A binder for this site on a bacterial DUF1508 domain-containing protein faces a mixed chemical problem. The target's strands and loops set nonpolar side chains beside small polar groups and charges of both signs. Covering nonpolar surface is generally favorable, but any polar group stripped of its water needs a new partner.

The target sequence is: MGKFVITKRSNGEFQFNLKAGNGQTILASEGYSAKSSCESGIESVRKNAQDESKFEKKTSSNGKFHFNLKATNGQIIGTSEMYESTSTRDNGIESVQKNAPDATVEDQS

The starting binder, a nanobody, is: EVQLVESGGRLVRTGGSLRLSCAASGDTFENYDLGWFRQAPGKEREVVAEIYWINGNTWHADFVKGRFTISRDNAKNTVYLQMNSLKPEDTAVYYCAAVELFSDSSKYPHWGQGTQVTVSS

Backbone model:
Amino acid sequence: MGKFVITKRSNGEFQFNLKAGNGQTILASEGYSAKSSCESGIESVRKNAQDESKFEKKTSSNGKFHFNLKATNGQIIGTSEMYESTSTRDNGIESVQKNAPDATVEDQS
Amino acid sequence: EVQLVESGGRLVRTGGSLRLSCAASGDTFENYDLGWFRQAPGKEREVVAEIYWINGNTWHADFVKGRFTISRDNAKNTVYLQMNSLKPEDTAVYYCAAVELFSDSSKYPHWGQGTQVTVSS
Repeated sequence: MGKFVITKRSNGEFQFNLKAGNGQTILASEGYSAKSSCESGIESVRKNAQDESKFEKKTSSNGKFHFNLKATNGQIIGTSEMYESTSTRDNGIESVQKNAPDATVEDQS
Repeated sequence: EVQLVESGGRLVRTGGSLRLSCAASGDTFENYDLGWFRQAPGKEREVVAEIYWINGNTWHADFVKGRFTISRDNAKNTVYLQMNSLKPEDTAVYYCAAVELFSDSSKYPHWGQGTQVTVSS
């Protein structure tokens, strides 16, 4: 079972990472000015991760692969790490879909 | 490992404008959050502005709001700080900094050597 980990940026904004059950970070969020907004962002990830159409597959300028998870309004609510292949990138999408709906929240802010 | 080099710092008059640049080598700025910091003599280093990988969101410290603008050009692997309406209190060494998005640290591990900005009255 995965977890969302909330931390605080140097500017005081809140940010979360989604971690898989093995502790690996699989999605990173934008910053939020209020903790409640960060918590709403977590709920948006839980909801949108269940919809495969919300994942945007990308190839970076140096040839690596990643993805973004988008909300209905088109905003990126999370982005992945860089992967060396499309196969590992696609496994990362599946990991987010598996872990996000029921992940616990750990507030380290 | 990403390496950062700032440029553009110089002497300017109060009310003037200046654009700082920070170029990356050794890696691209993709999946990095970026910041500009400054340190005046005898003062602690302070964050001026940040630009985030996700959605390109920016944050500016209150003491520079409306005057300074951070931006990035991923094709040129460069982050900028446009500084307008400069004041003598903006005199400092300005540093560019970067952190990998998936870092568990709250600190920036990658720093440039700094560029001096001096604002004369």

None of these binders has been made or assayed; structures and binding effects alike are computed. Residues are numbered sequentially along each chain, not by an antibody scheme, and belong to the binder unless marked as the target's. Each design mutates the template, meaning the best design so far, and is compared with it.

For N31E, in CDR1, predicted binding is essentially unchanged relative to the template. N31 only grazes target M82, whereas the longer glutamate rests against it and hydrogen-bonds to target N62. The added contacts bring no clear benefit, so the starting sequence remains the template.

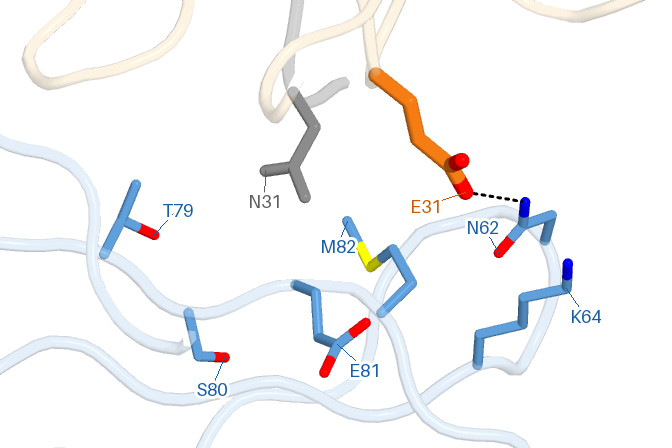
N31E near target N62, K64 and M82, with the old side chain gray, the new one orange and target residues blue. Throughout, dashed lines are the polar contacts of just the one model drawn; the discussion ignores those that don't recur across predictions.

Incorporating I54W, in CDR2, is predicted to reduce affinity. The isoleucine nestles against target S29, E30, I76, G78 and T79. The mutant cannot be placed reliably, but a rigid indole may be too bulky for this spot.

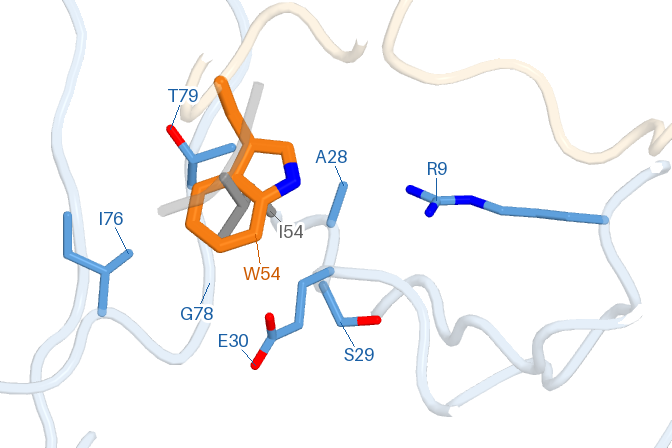
I54W beside target S29, E30, I76, G78 and T79.

The N31D mutation is expected to leave affinity about where it is. Aspartate adds a charge to a side chain that only brushes target M82. Its placement is uncertain, but position 31 appears to tolerate either acid.

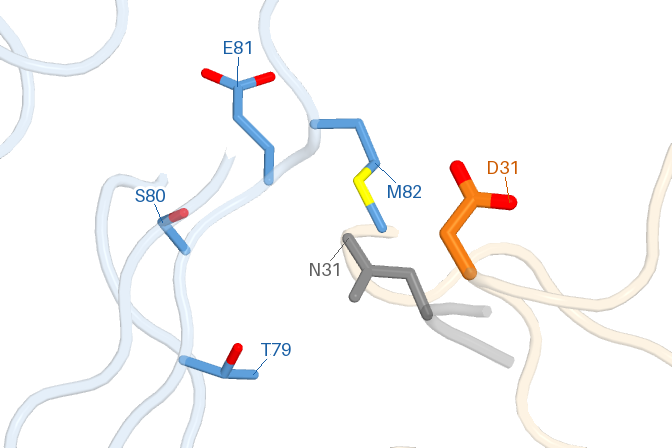
N31D near target T79, S80, E81 and M82.

Given Y52V, in CDR2, the model would expect largely unaltered binding. Y52 lies against target R9 and hydrogen-bonds to target N11, a bond that valine's side chain cannot make. With no dependable pose for the mutant, the contacts do not explain this tolerance.

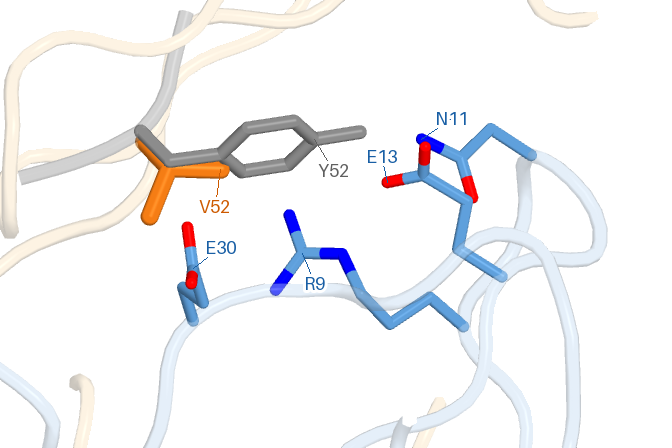
Y52V with target R9, N11, E13 and E30.

For Y52R, N55G and N57E together, all in CDR2, the prediction is weakened binding. In the template, N55 touches target I76 and bonds to its backbone, while N57 hydrogen-bonds to target E30. The new geometry is unresolved. R52 could repel target R9, E57 could repel target E30, and glycine removes a side chain, but none can be singled out.

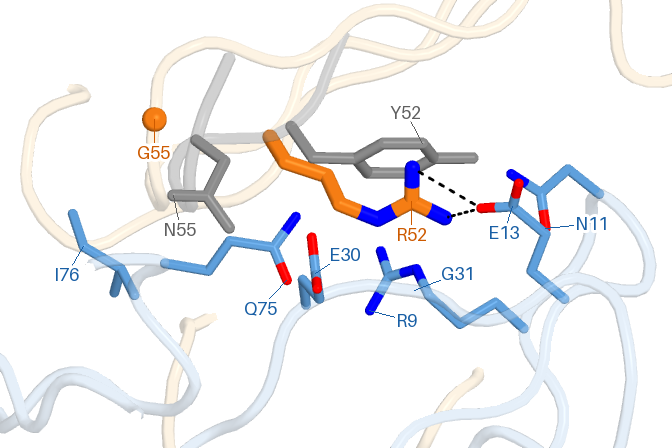
Y52R and N55G among target R9, N11, E30 and I76.

Incorporating Y52G, N57P and F102L is expected to lower affinity. F102, in CDR3, spreads across target T25, I26, L27, A28, S80 and E81. No reliable pose emerges. Leucine may cover less of that surface, or glycine and proline may disturb the CDR2 backbone.

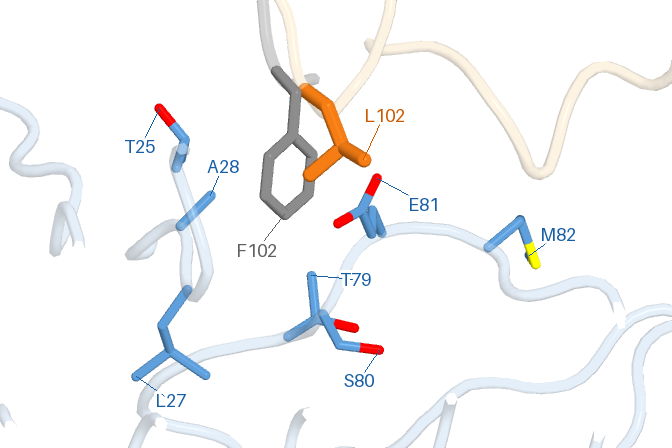
F102L, laid onto the template's pose, near target T25, L27, A28 and E81.

The L101W mutation, in CDR3, has little effect on predicted affinity. Leucine scarcely reaches target A28, while tryptophan lies against target A28, T79 and S80. Meanwhile E50 loses its packing with target N11, which may offset the gain.

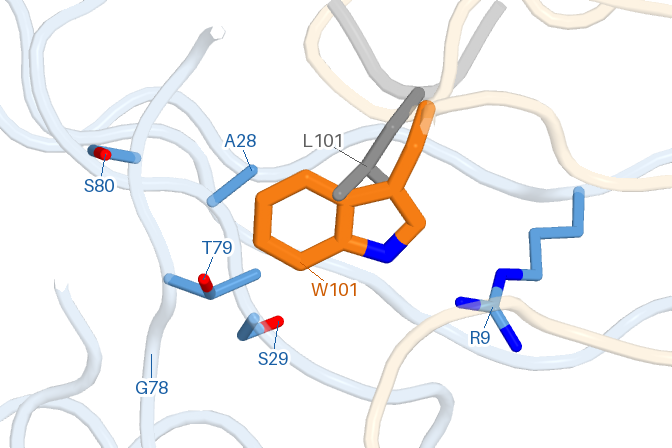
L101W beside target A28, T79 and S80.

Given T28G, in CDR1, the model would expect much the same binding. Threonine skims target S61 and N62, and glycine makes no lasting contact. E50, W53 and I54 each shed some packing, apparently at little cost.

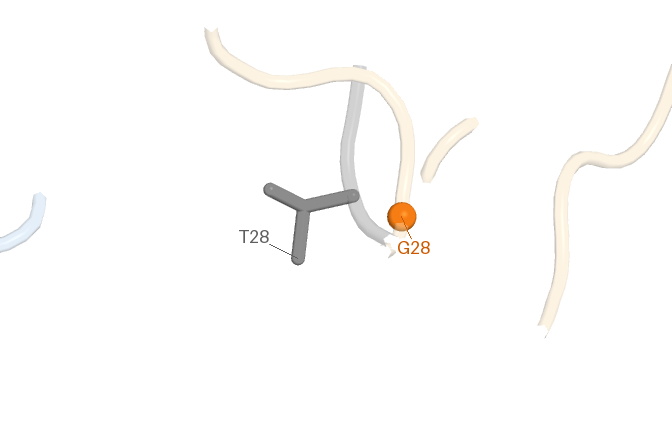
T28G, with the old binder laid onto the new pose and no target residue close enough to draw.

For W59L, in CDR2, predicted binding is weaker than the template's. The tryptophan rests on N11 in a target loop. The mutant's position is uncertain, but leucine may be too small to replace that broad, flat face.

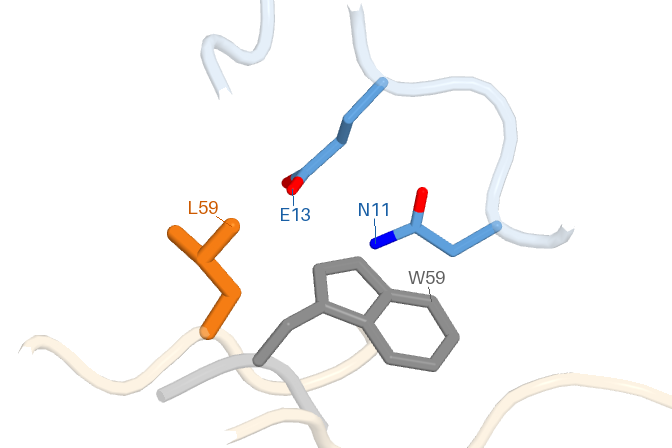
W59L near target N11 and E13.

Incorporating I54K is predicted to cost affinity. The lysine has no trustworthy pose. A plausible reason for the loss is that the isoleucine's place against target I76 and G78 is too sheltered for a charge, even with target E30 nearby.

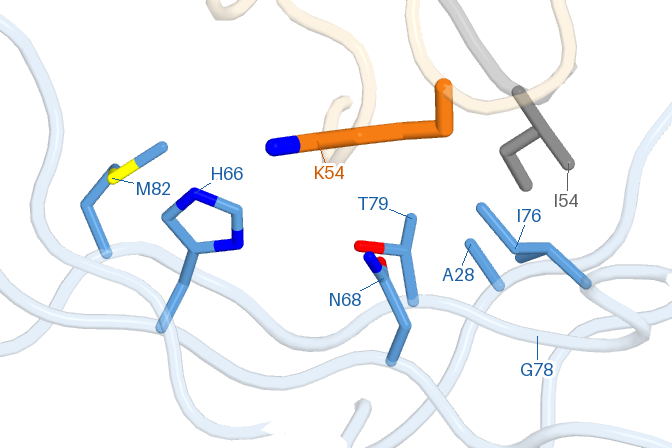
I54K with target H66, N68, I76 and T79.

The I54A mutation largely spares modelled affinity. Alanine gives up the isoleucine's packing and keeps just a glancing contact with target T79. Binder E30, however, gains hydrogen bonds to the side chain and backbone of target N62, which may compensate.

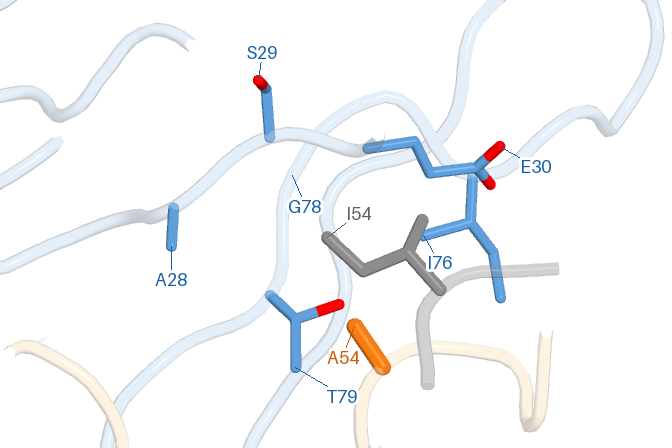
I54A beside target S29, I76, G78 and T79.

Given I54Y, W59Q and F102M, the model would expect diminished binding. Three packing residues change at once: a ring enters at 54, while rings leave target N11 and the patch around target L27. Without a credible pose, the loss cannot be apportioned. The starting sequence is still the template.

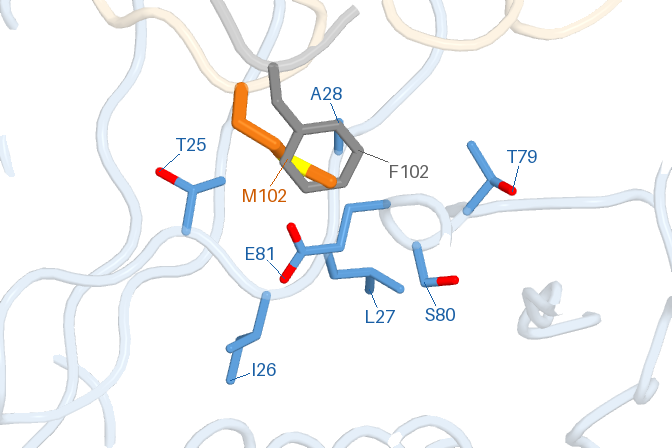
F102M among target T25, L27, A28, S80 and E81.

For W53L, I54M and N57R together, predicted binding is greatly improved, and this design becomes the template. W53 lies against target H66 and T79, whereas L53 finds no steady partner. M54 covers the same target residues as isoleucine.

Where N57 offers a hydrogen bond to target E30, R57 forms salt bridges with target E13 and E30 and bonds to the backbone of target G31. A long, positive side chain plausibly suits this acidic pair, despite the like charge of target R9 nearby. Framework V47 also meets target N11, while Y52 leaves target R9. This design alone cannot divide the credit among its mutations.

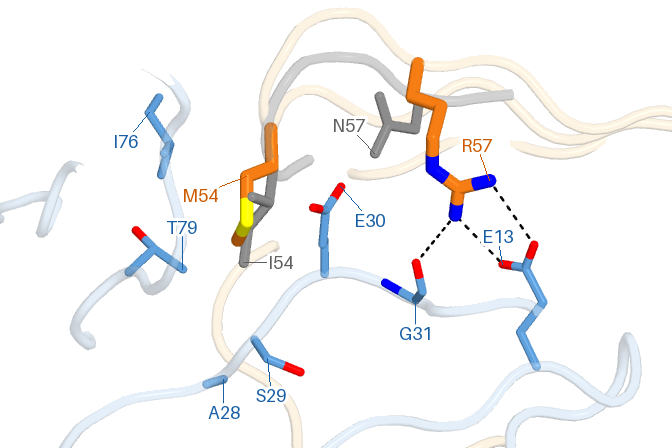
I54M and N57R with target E13, E30, G31, I76 and T79.

Incorporating D27S, R57S and L101Y is predicted to reduce affinity sharply. In the template, D27 of CDR1 only grazes target N62, and L101 sits against target T79. The mutant cannot be positioned with confidence. Serine cannot reproduce the arginine's salt bridges, a likely cost, although the other mutations may contribute.

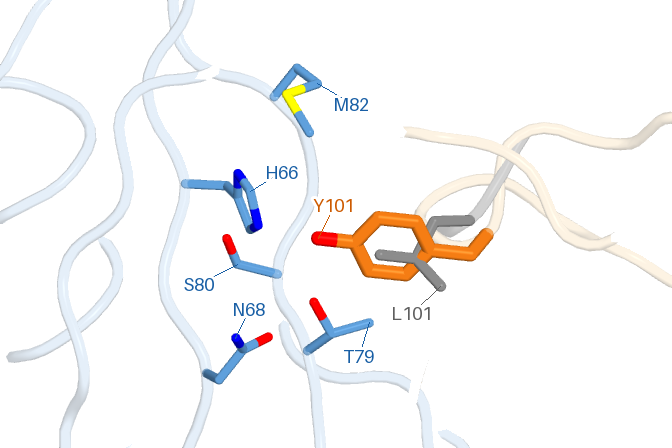
L101Y, laid onto the template's pose, near target H66, T79 and M82.

The S103N mutation, in CDR3, boosts predicted affinity and is carried forward. S103 hydrogen-bonds through its backbone to target Q15, whereas N103 makes only light contact with target N17. These contacts do not account for the gain.

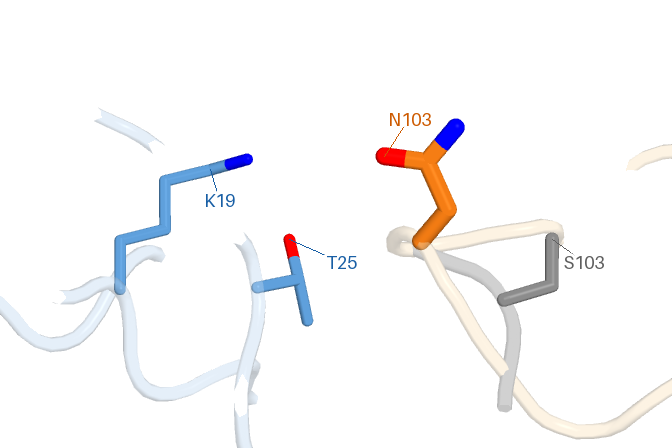
S103N near target K19 and T25, with the old binder laid onto the new pose.

Given M54I, the model would expect diminished binding, so methionine stays. Both side chains touch target S29, E30, I76, G78 and T79. With isoleucine, however, R57 loses its salt bridge to target E30, and Y52 contacts target R9 while S106 ceases to. Flexible, unbranched methionine may let the loop settle where the arginine reaches both acids.

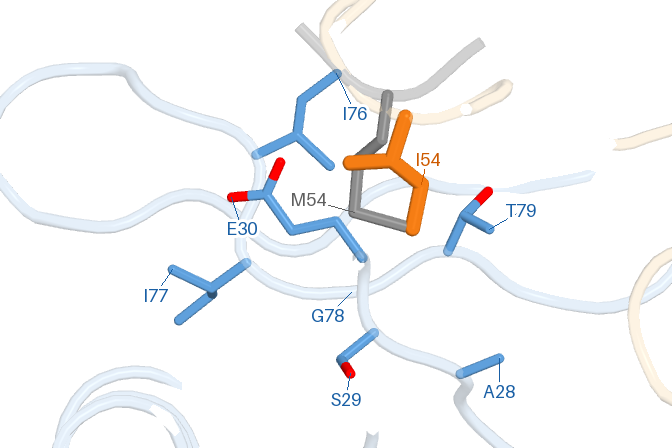
M54I beside target S29, E30, I76, G78 and T79.

For E30N, in the binder's CDR1, predicted binding is improved, and the mutation joins the template. The glutamate lies against target S60 and S61 and hydrogen-bonds to the latter; the asparagine instead meets target M82 as the pose shifts. N31 now touches target E81 and bonds to the backbone of target M82, and D33 rests against target R9. N55 lets go of target I76, while R57 is no longer close to target R9. The gain may come from this broader rearrangement.

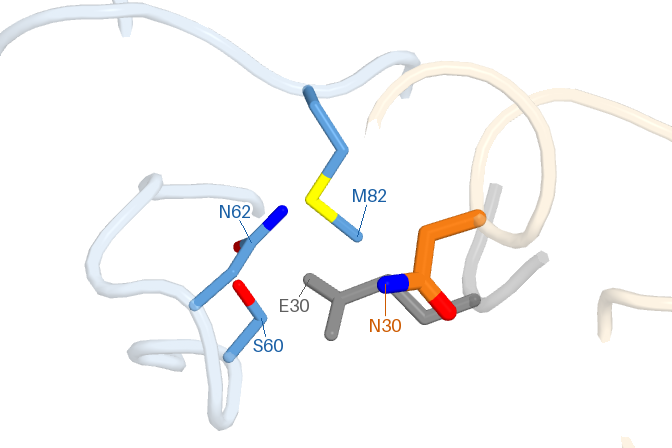
E30N near target S60, N62 and M82, with the old binder laid onto the new pose.

The best design overall carries E30N, W53L, I54M, N57R and S103N. It is predicted to bind far better than the start, and its interface is modelled with confidence.

Its sequence is: EVQLVESGGRLVRTGGSLRLSCAASGDTFNNYDLGWFRQAPGKEREVVAEIYLMNGRTWHADFVKGRFTISRDNAKNTVYLQMNSLKPEDTAVYYCAAVELFNDSSKYPHWGQGTQVTVSS

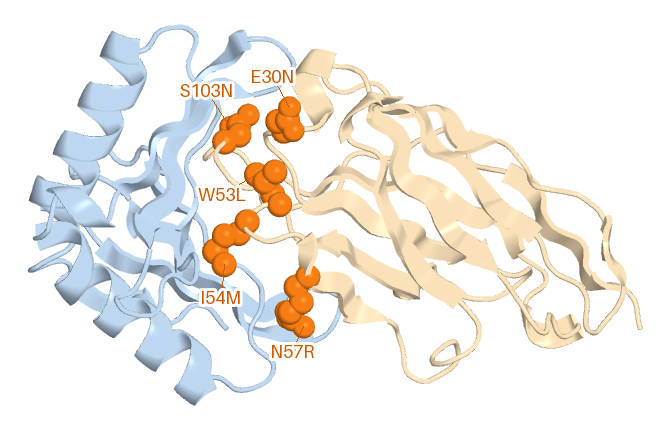
The final complex, with the target pale blue, the binder pale orange and side chains that differ from the start as orange spheres.

Against this target, the predictions favor nonpolar packing flanked by matched charges. In CDR2, that means methionine at 54 against target S29, E30 and I76 through T79, arginine at 57 bridging target E13 and E30, and tryptophan at 59 over target N11. In CDR3, F102 covers the patch around target L27 and A28, though it is never mutated alone. Binder acids complete the modelled interface, with D33 and E50 pairing with target R9, D104 with target K19, and D27 with target K64.

The predictions also prefer asparagine at 30 and 103, for less evident reasons, and are indifferent to the single mutations tried at 28, 31, 52 and 101. They argue against tryptophan or lysine at 54, leucine at 59 and, on the evidence of combined mutations only, giving up the positive charge at 57 or the aromatic ring at 102.